# Shaping a minibinder against a Paenibacillus acetyl-CoA acetyltransferase

The target, an acetyl-CoA acetyltransferase from Paenibacillus or possibly one domain of it, had this sequence: MSLSPYSSGMPAQPVLYQAEPHVAQTLHNIRDRVSQICKKYRNQSVRVQMLDGSVYEGVLTHCEKGMLYISVTYPPSHHRQSRGLYYSNAILPLVLYELLVITLLYT

Our 65-residue minibinder started out as: NDELSPEERELMELLVELYRTYFGEFYADKSDDEVREAARFLVLRFRERGPAYLRRMRERLRAIL

Computed backbone of the complex, before any changes:
Amino acid sequence: MSLSPYSSGMPAQPVLYQAEPHVAQTLHNIRDRVSQICKKYRNQSVRVQMLDGSVYEGVLTHCEKGMLYISVTYPPSHHRQSRGLYYSNAILPLVLYELLVITLLYT
Amino acid sequence: NDELSPEERELMELLVELYRTYFGEFYADKSDDEVREAARFLVLRFRERGPAYLRRMRERLRAIL
């Protein structure tokens, strides 16, 4: 058998890190719970607090691929107070695993 | 208007791509200028969080697009 460091005596794919099983279970539970919240409270106003202390308020749209999306409003021009104005919307992507609190603002 | 740095412009373009690819219904009746204005608004808000936040958001968006 002709051997090289990658094919003889050494693992072909050594594990460099492996999360403990209860950590993995907790992360799966968080993803599932946030996904259920997104489905149940879609299109409702929420306040979201992130790990870095930032707080956002907006309308919950959905969750996908590890992201929570909320629609936030803003005035669309340099003139911040236009008479008869509707606001525009921007979709704010938030990383799902950086969420601390999602608060329903009202129904 | 505030001028965007090259990194900020890239983030704005990633947000535009996100909007057109995954949020077409929200922006179906919006012009390209309106979509870019929404993305620009977020970039300017992210600027207030600092350059590290801008880099992280750019990396996250690249990973999902």
């Amino acid at each position: 058998m002709s051997l090289s460091p990658y094919s003889s005596g050494m693992p072909a794919q050594p594990v460099l890190y492996q999360a403990e099983p209860h950590v993995a279970q907790t992360l799966h539970n968080i993803r599932d719970r946030v996904s259920q919240i997104c489905k149940k409270y879609r299109n409702q106003s929420v306040r979201v607090q992130m790990l870095d202390g930032s707080v956002y308020e907006g309308v919950l749209t959905h969750c996908e691929k590890g992201m929570l999306y909320i629609s936030v409003t803003y005035p669309p021009s340099h003139h911040r107070q236009s008479r008869g104005l509707y606001y525009s919307n921007a979709i704010l992507p938030l990383v799902l695993y950086e969420l601390l609190v999602i608060t329903l603002l009202y129904t | 208007n505030d001028e965007l740095s090259p990194e900020e412009r890239e983030l704005m373009e990633l947000l535009v791509e996100l909007y057109r690819t995954y949020f077409g219904e929200f922006y179906a009746d919006k012009s390209d200028d309106e979509v870019r204005e929404a993305a620009r608004f977020l970039v300017l808000r992210f600027r207030e969080r600092g350059p590290a936040y801008l880099r992280r958001m750019r990396e996250r968006l690249r990973a999902i697009l």

The site lay mostly on the target's strands, with a hydrophobic stretch from Ala90 to Val95, the aromatic rings of Tyr56, Tyr69 and Tyr74, and polar loops nearby. The binder's first helix lay against target Ile91 and Pro93, its second ran past target Tyr74, Leu92 and Asp52, and its third reached target Val95.

Every structure and outcome you will meet here was computed, and none was measured. Each candidate carried one or two replacements in the binder and was compared with the running best, initially the starting design.

## F41S

With F41S, the binder was predicted to hold the target more loosely. Phe41, on the second helix, had packed against target Tyr74. Serine still reached that ring, but presumably covered much less of it, and binder Glu37 lost touch with target Pro76. Phenylalanine stayed.

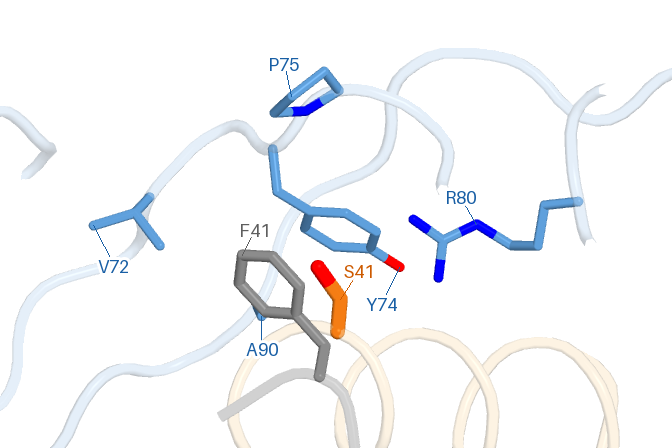
F41S is shown near target Val72, Tyr74 and Ala90, with the old side chain gray, the new one orange and target residues blue. Each close-up shows one of several predicted models, with close polar atoms joined by dashes; the text follows the consensus of the predictions, so the two can differ.

## E34A and F46Y

With E34A and F46Y together, affinity was expected to decrease. On the second helix, Glu34 had only grazed target Tyr74, while Phe46 had packed against target Leu92. A hydroxyl might be unwelcome beside that leucine, but the candidate could not be placed reliably on the target, and we could blame neither replacement alone. Both were dropped.

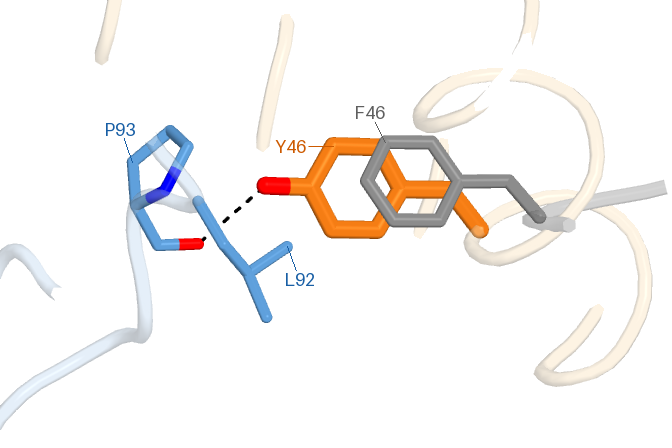
F46Y is shown beside target Leu92 and Pro93.

## E34L and Y53F

The pairing of E34L and Y53F seemed to hurt predicted binding. Glu34 had been marginal, and Tyr53, on the third helix, had just brushed target Asp52 and Tyr56. Both replacements removed polar groups, but with no dependable model of the complex, the contacts offered no explanation. Neither was kept.

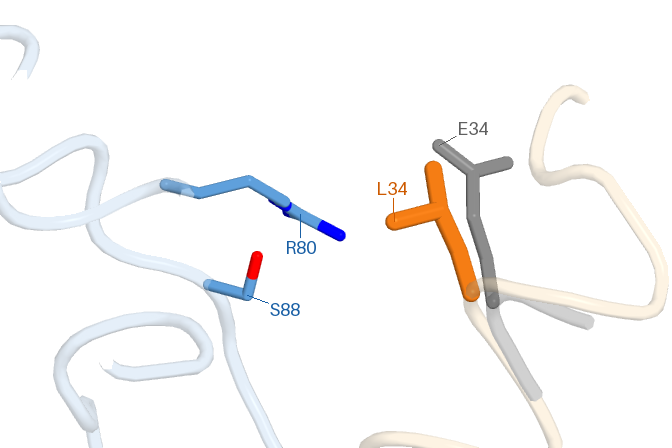
E34L is shown with target Arg80 and Ser88.

## L54V

The next change was L54V, and the modelled hold was neither tighter nor looser. Neither leucine nor valine at this third-helix position made steady contact with the target, which probably explained the indifference. The running best stood.

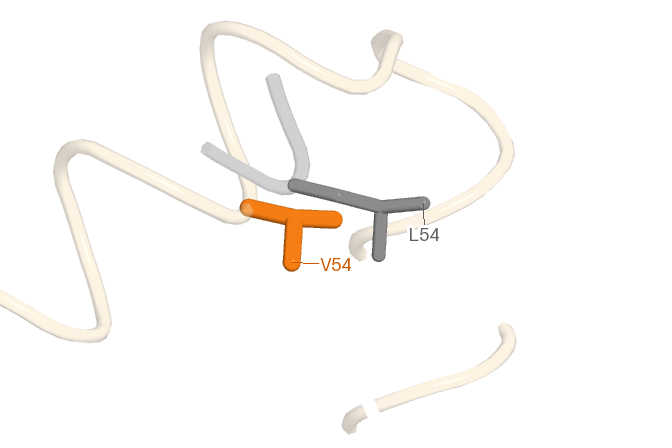
L54V is shown with no target residue close enough to draw.

## R60N

The R60N candidate was predicted to bind much like the running best. Arg60, on the third helix, had packed against target Val95, whereas the shorter asparagine only skimmed Val95 and Met67. That packing apparently counted for little. Arginine remained.

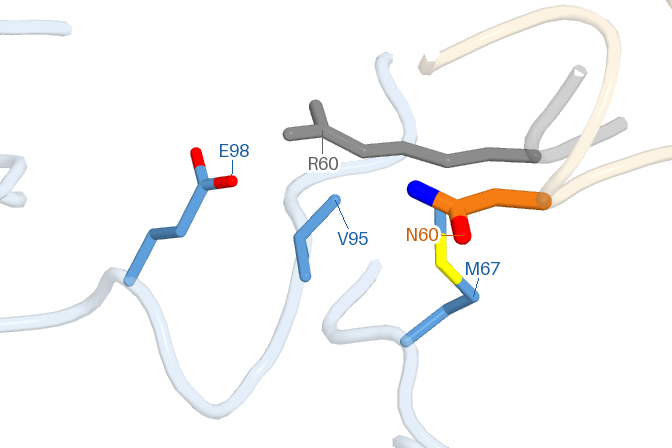
R60N is shown near target Met67, Val95 and Glu98.

## V35I and A38D

With V35I and A38D, expected affinity increased, and this candidate became the running best. Both positions sat on the second helix, but residue 35 had no steady target contact in either form. Ala38 had packed against target Tyr74 and Ala90, with a backbone hydrogen bond to Tyr74. Aspartate kept all that, and added hydrogen bonds to target Tyr74 and Ser88 and a salt bridge to target Arg80.

Meanwhile, binder Lys30 gained hydrogen bonds to target Ser88 and the Asn89 backbone, though it also approached the like-charged Arg80. The contacts suggested that a carboxylate suited this polar patch, but the replacements came together, so the credit belonged to the pair.

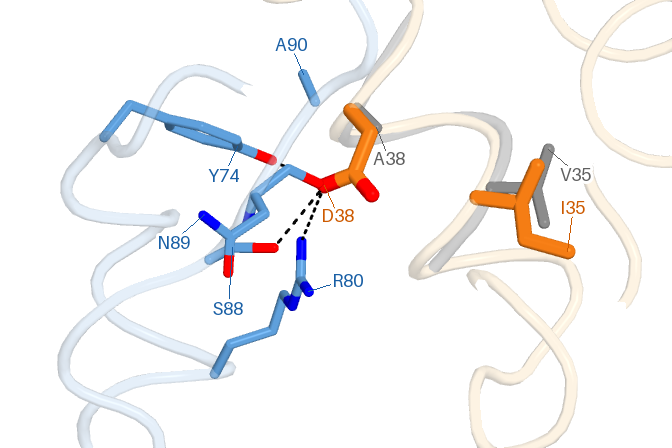
A38D and V35I are shown with target Tyr74, Arg80, Ser88, Asn89 and Ala90.

## R45E

R45E looked neutral for predicted binding. Arg45, on the second helix, had rested against target Tyr56, and glutamate made no lasting contact. Since even a charge reversal went unnoticed, the original contact was probably dispensable. We carried on with arginine.

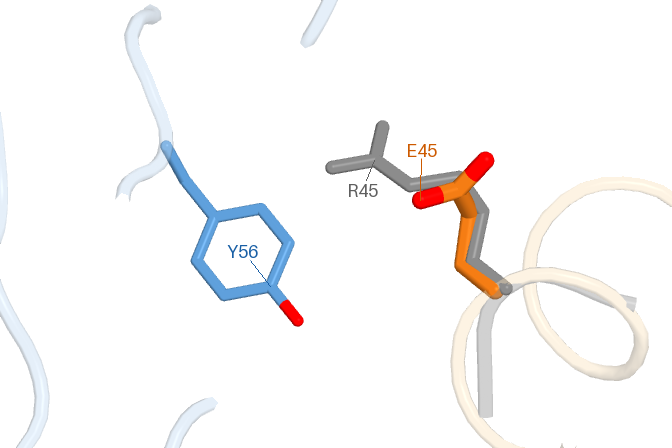
R45E is shown beside target Tyr56.

## Y19L

The change to Y19L left the computed hold far looser. Tyr19, on the first helix, had packed against target Ile91 and hydrogen-bonded to its backbone. Leucine's side chain could not offer that bond, but the model settled on no trustworthy arrangement, so the cause remained uncertain. Tyrosine stayed.

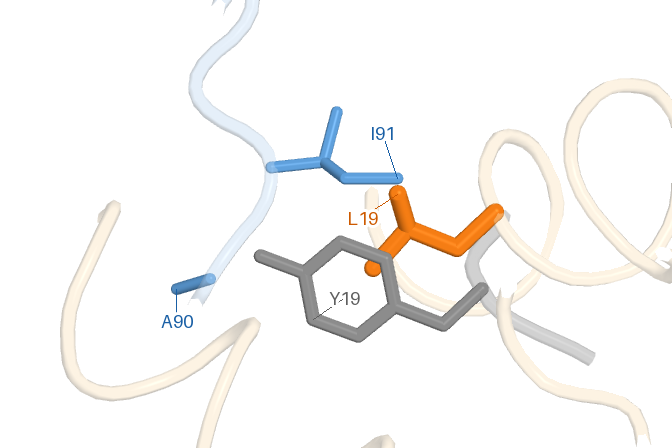
Y19L is shown near target Ala90 and Ile91.

## E37N and R49Y

With E37N and R49Y, the binder was predicted to bind far more loosely. On the second helix, Glu37 had packed against the target loop around Pro76, hydrogen-bonded to Ser77 and formed a salt bridge with Arg80. Arg49 had paired with target Asp52 and hydrogen-bonded to target Tyr56. Removing both charges plausibly cost those pairings, although the new complex was too uncertain to read and neither replacement was isolated. Both were discarded.

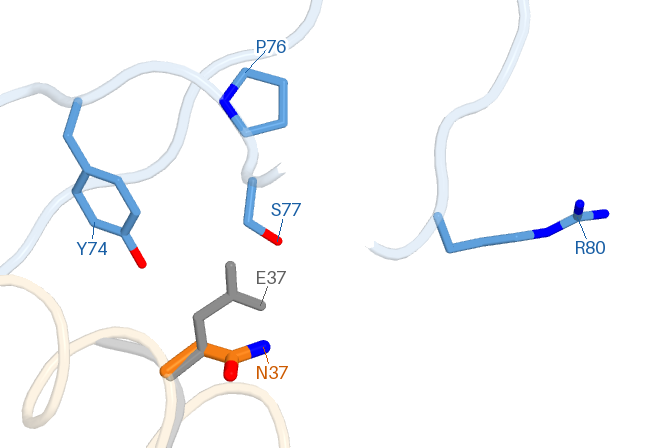
E37N is shown with target Tyr74, Pro76, Ser77 and Arg80.

## Y22K

Under Y22K, predicted affinity rose, giving us a new running best. Tyr22, on the first helix, had hardly touched target Lys65. Lysine put a positive charge close to that same positive residue, and binder Arg49 lost its hydrogen bond to target Tyr56. We would normally count both as costs, so the contacts did not explain the gain.

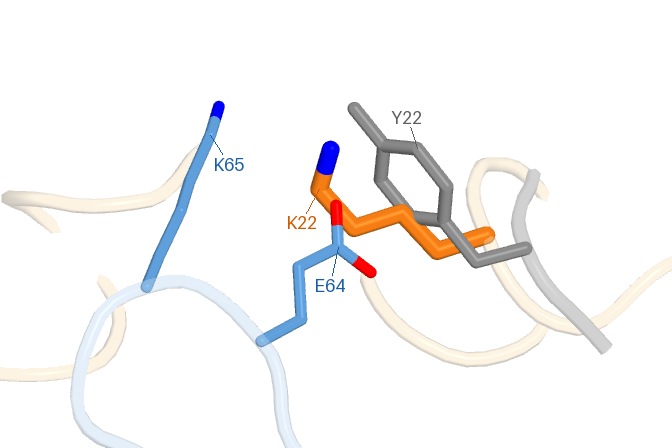
Y22K is shown near target Glu64 and Lys65.

## Y19L with Lys22 in place

This time, Y19L seemed neutral for modelled binding. Leucine lost the hydrogen bond to the target Ile91 backbone but still packed against that residue. Binder Leu42, Phe46 and Arg49 gained packing on target Ile91, Pro93 and Met50, respectively, perhaps compensating. Notice that the same replacement had fared very differently before Lys22 arrived, so the earlier result could not mean that tyrosine was always required. The running best was unchanged.

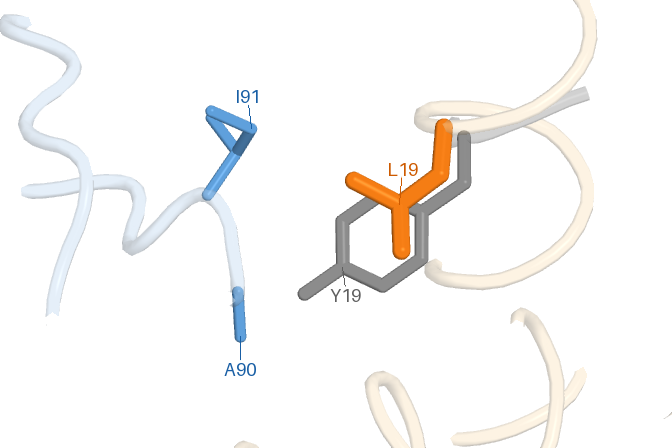
Y19L is shown beside target Ala90 and Ile91.

## L42V

Then came L42V, and the predicted hold was far tighter. Leu42, on the second helix, had packed against target Ala90 and Leu92, while valine kept only Leu92. Binder Phe46 gained packing on target Pro93, and binder Glu37 gained a backbone hydrogen bond to target Tyr74 while losing its salt bridge to Arg80. One reading was that a smaller hydrophobic side chain let the helix settle more snugly. This became the running best.

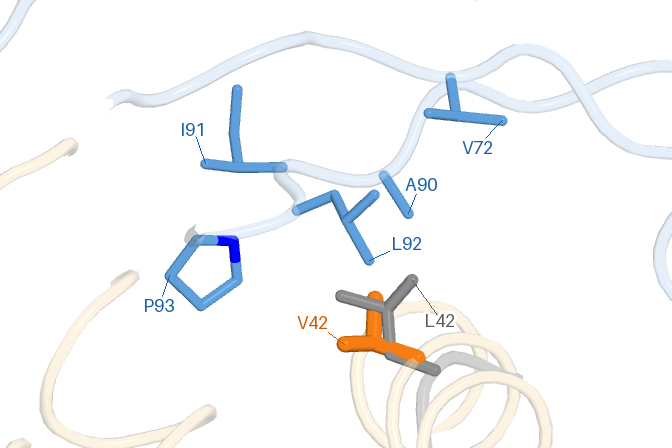
L42V is shown among target Val72, Ala90, Ile91, Leu92 and Pro93.

## R60V

The R60V candidate was expected to bind about as well as the running best. By now Arg60 only brushed target Val95. Valine packed against both Val95 and Met67, but binder Met57 lost its packing on target Pro93. As with asparagine, the position seemed to have little influence, and arginine stayed.

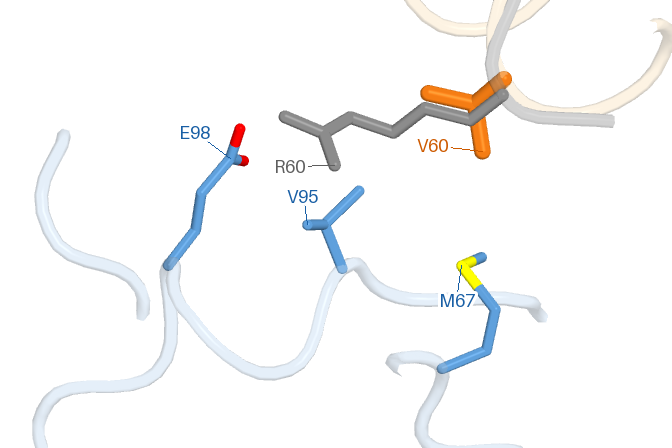
R60V is shown with target Met67, Val95 and Glu98.

## D38Q

With D38Q, computed affinity fell. Glutamine still packed against target Tyr74 and Ala90, kept a hydrogen bond to Ser88 and reached the Asn89 backbone, but it lost aspartate's hydrogen bonds to Tyr74. Binder Glu37 also lost its backbone bond to that tyrosine, and binder Lys30 let go of target Ser88 and Asn89. The longer, neutral side chain apparently disturbed a network that the short carboxylate supported. Aspartate was retained.

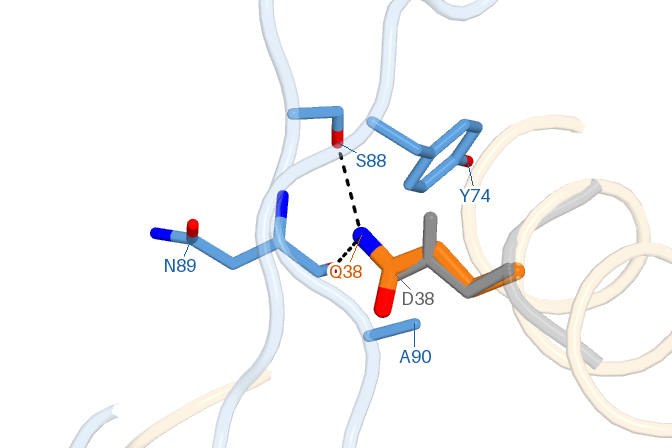
D38Q is shown with target Tyr74, Ser88, Asn89 and Ala90.

## Y19N

Y19N appeared to make little difference to predicted binding. Asparagine gave up tyrosine's hydrogen bond and scarcely reached target Ile91, and binder Arg49 lost a hydrogen bond to target Ser54. Possibly in compensation, binder Leu18 packed on target Tyr69, Glu37 packed on target Arg80, and Lys22 formed a salt bridge with target Glu64. The running best kept its tyrosine.

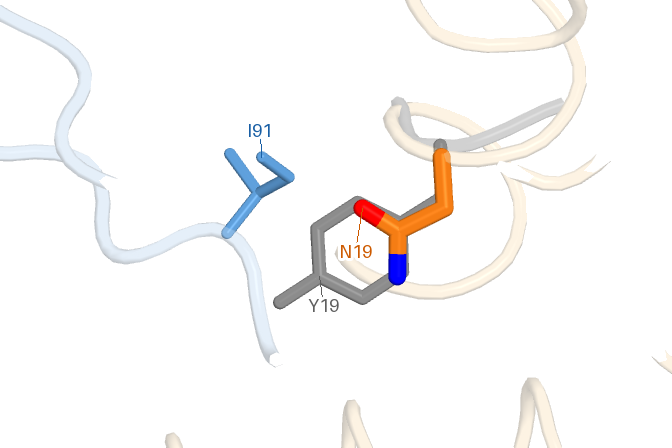
Y19N is shown beside target Ile91.

## E34Q

The change to E34Q neither tightened nor loosened the modelled hold. Glu34 now lay at the fringe of target His79 and Tyr86, and glutamine had no consistent contact. The charge seemed unimportant here, and the replacement was not adopted.

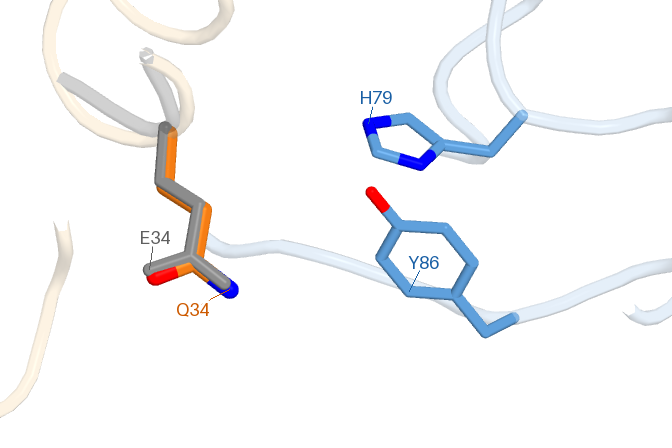
E34Q is shown near target His79 and Tyr86.

## L18R and R49I

With L18R and R49I, the binder was predicted to hold far more loosely. Leu18, on the first helix, had only grazed target Tyr69 and Pro93, and arginine there gained a salt bridge to Glu64 and a hydrogen bond to Tyr69. Arg49, however, had formed salt bridges with target Asp52 and Glu98, hydrogen-bonded to Ser54 and Tyr56, and packed on Met50. Isoleucine barely reached this patch.

Elsewhere, binder Lys22 paired with target Glu64 and Phe26 met target Thr61, but Lys30 neared the like-charged target Arg80 and Glu37 lost its backbone bond to target Tyr74. Losing Arg49 was a plausible cause, though it was never tested alone. Neither replacement was kept.

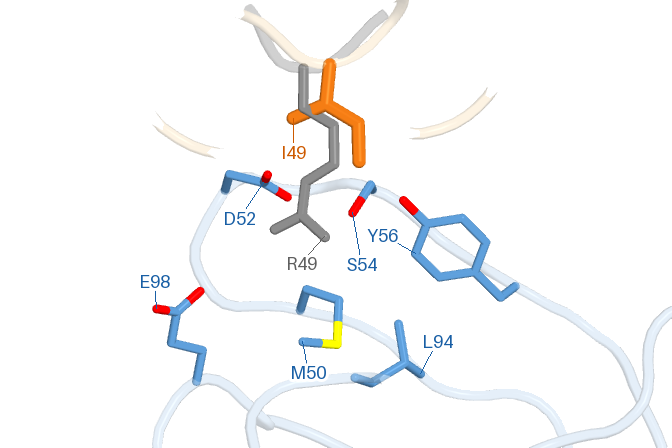
R49I is shown with target Met50, Asp52, Ser54, Tyr56 and Glu98.

## E34I

Under E34I, expected affinity stayed put. Where glutamate had been marginal, isoleucine packed against target Arg80, and binder Glu37 regained its salt bridge there. But binder Tyr27 lost its contacts with target Ile91, and Lys30 its hydrogen bond to target Ser88. Gains and losses may have cancelled, and the running best stood.

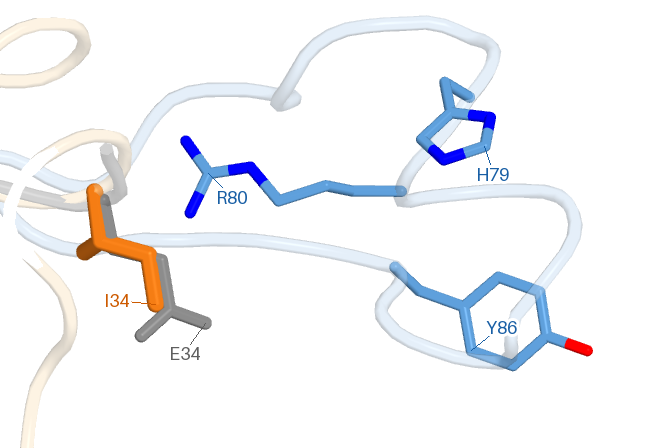
E34I is shown near target His79, Arg80 and Tyr86.

## What the predictions favored

The best design overall carried Y22K, V35I, A38D and L42V. It was predicted to bind far better than the starting design, with a confidently modelled interface.

Its sequence was: NDELSPEERELMELLVELYRTKFGEFYADKSDDEIREDARFVVLRFRERGPAYLRRMRERLRAIL

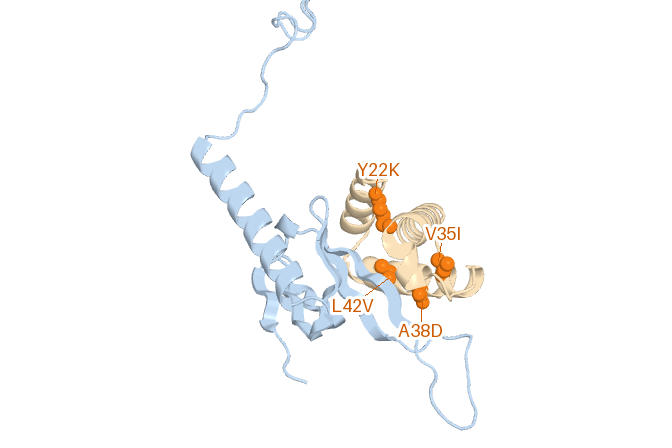
The whole final complex is shown with the target pale blue, the binder pale orange and side chains that differ from the start as orange spheres.

So what did this target want? The predictions favored hydrophobic cover over its strands. Binder Tyr19, Phe23, Phe26 and Tyr27 surrounded target Ile91, while Phe41 lay on target Tyr74 and Phe46 on target Leu92 and Pro93. The clearest lessons were to keep a large ring at binder position 41 rather than serine, and to use the compact valine at 42 rather than leucine.

Around that core, the predictions favored well-matched polar groups. Binder Asp38, alongside Glu37 and Lys30, engaged the target's Tyr74, Ser88 and neighboring residues, and glutamine was a poorer choice at 38. Binder Arg49 met the acidic target Asp52 and Glu98, and removing it looked risky, although that evidence came only from paired replacements. Lysine was preferred to tyrosine at binder position 22 for unclear reasons, and Tyr19 proved replaceable only in designs carrying that lysine.

Single replacements at binder positions 34, 45, 54 and 60 made little predicted difference. The changes to avoid were those that stripped the cover from target Tyr74 or broke up the polar networks on either side of the core.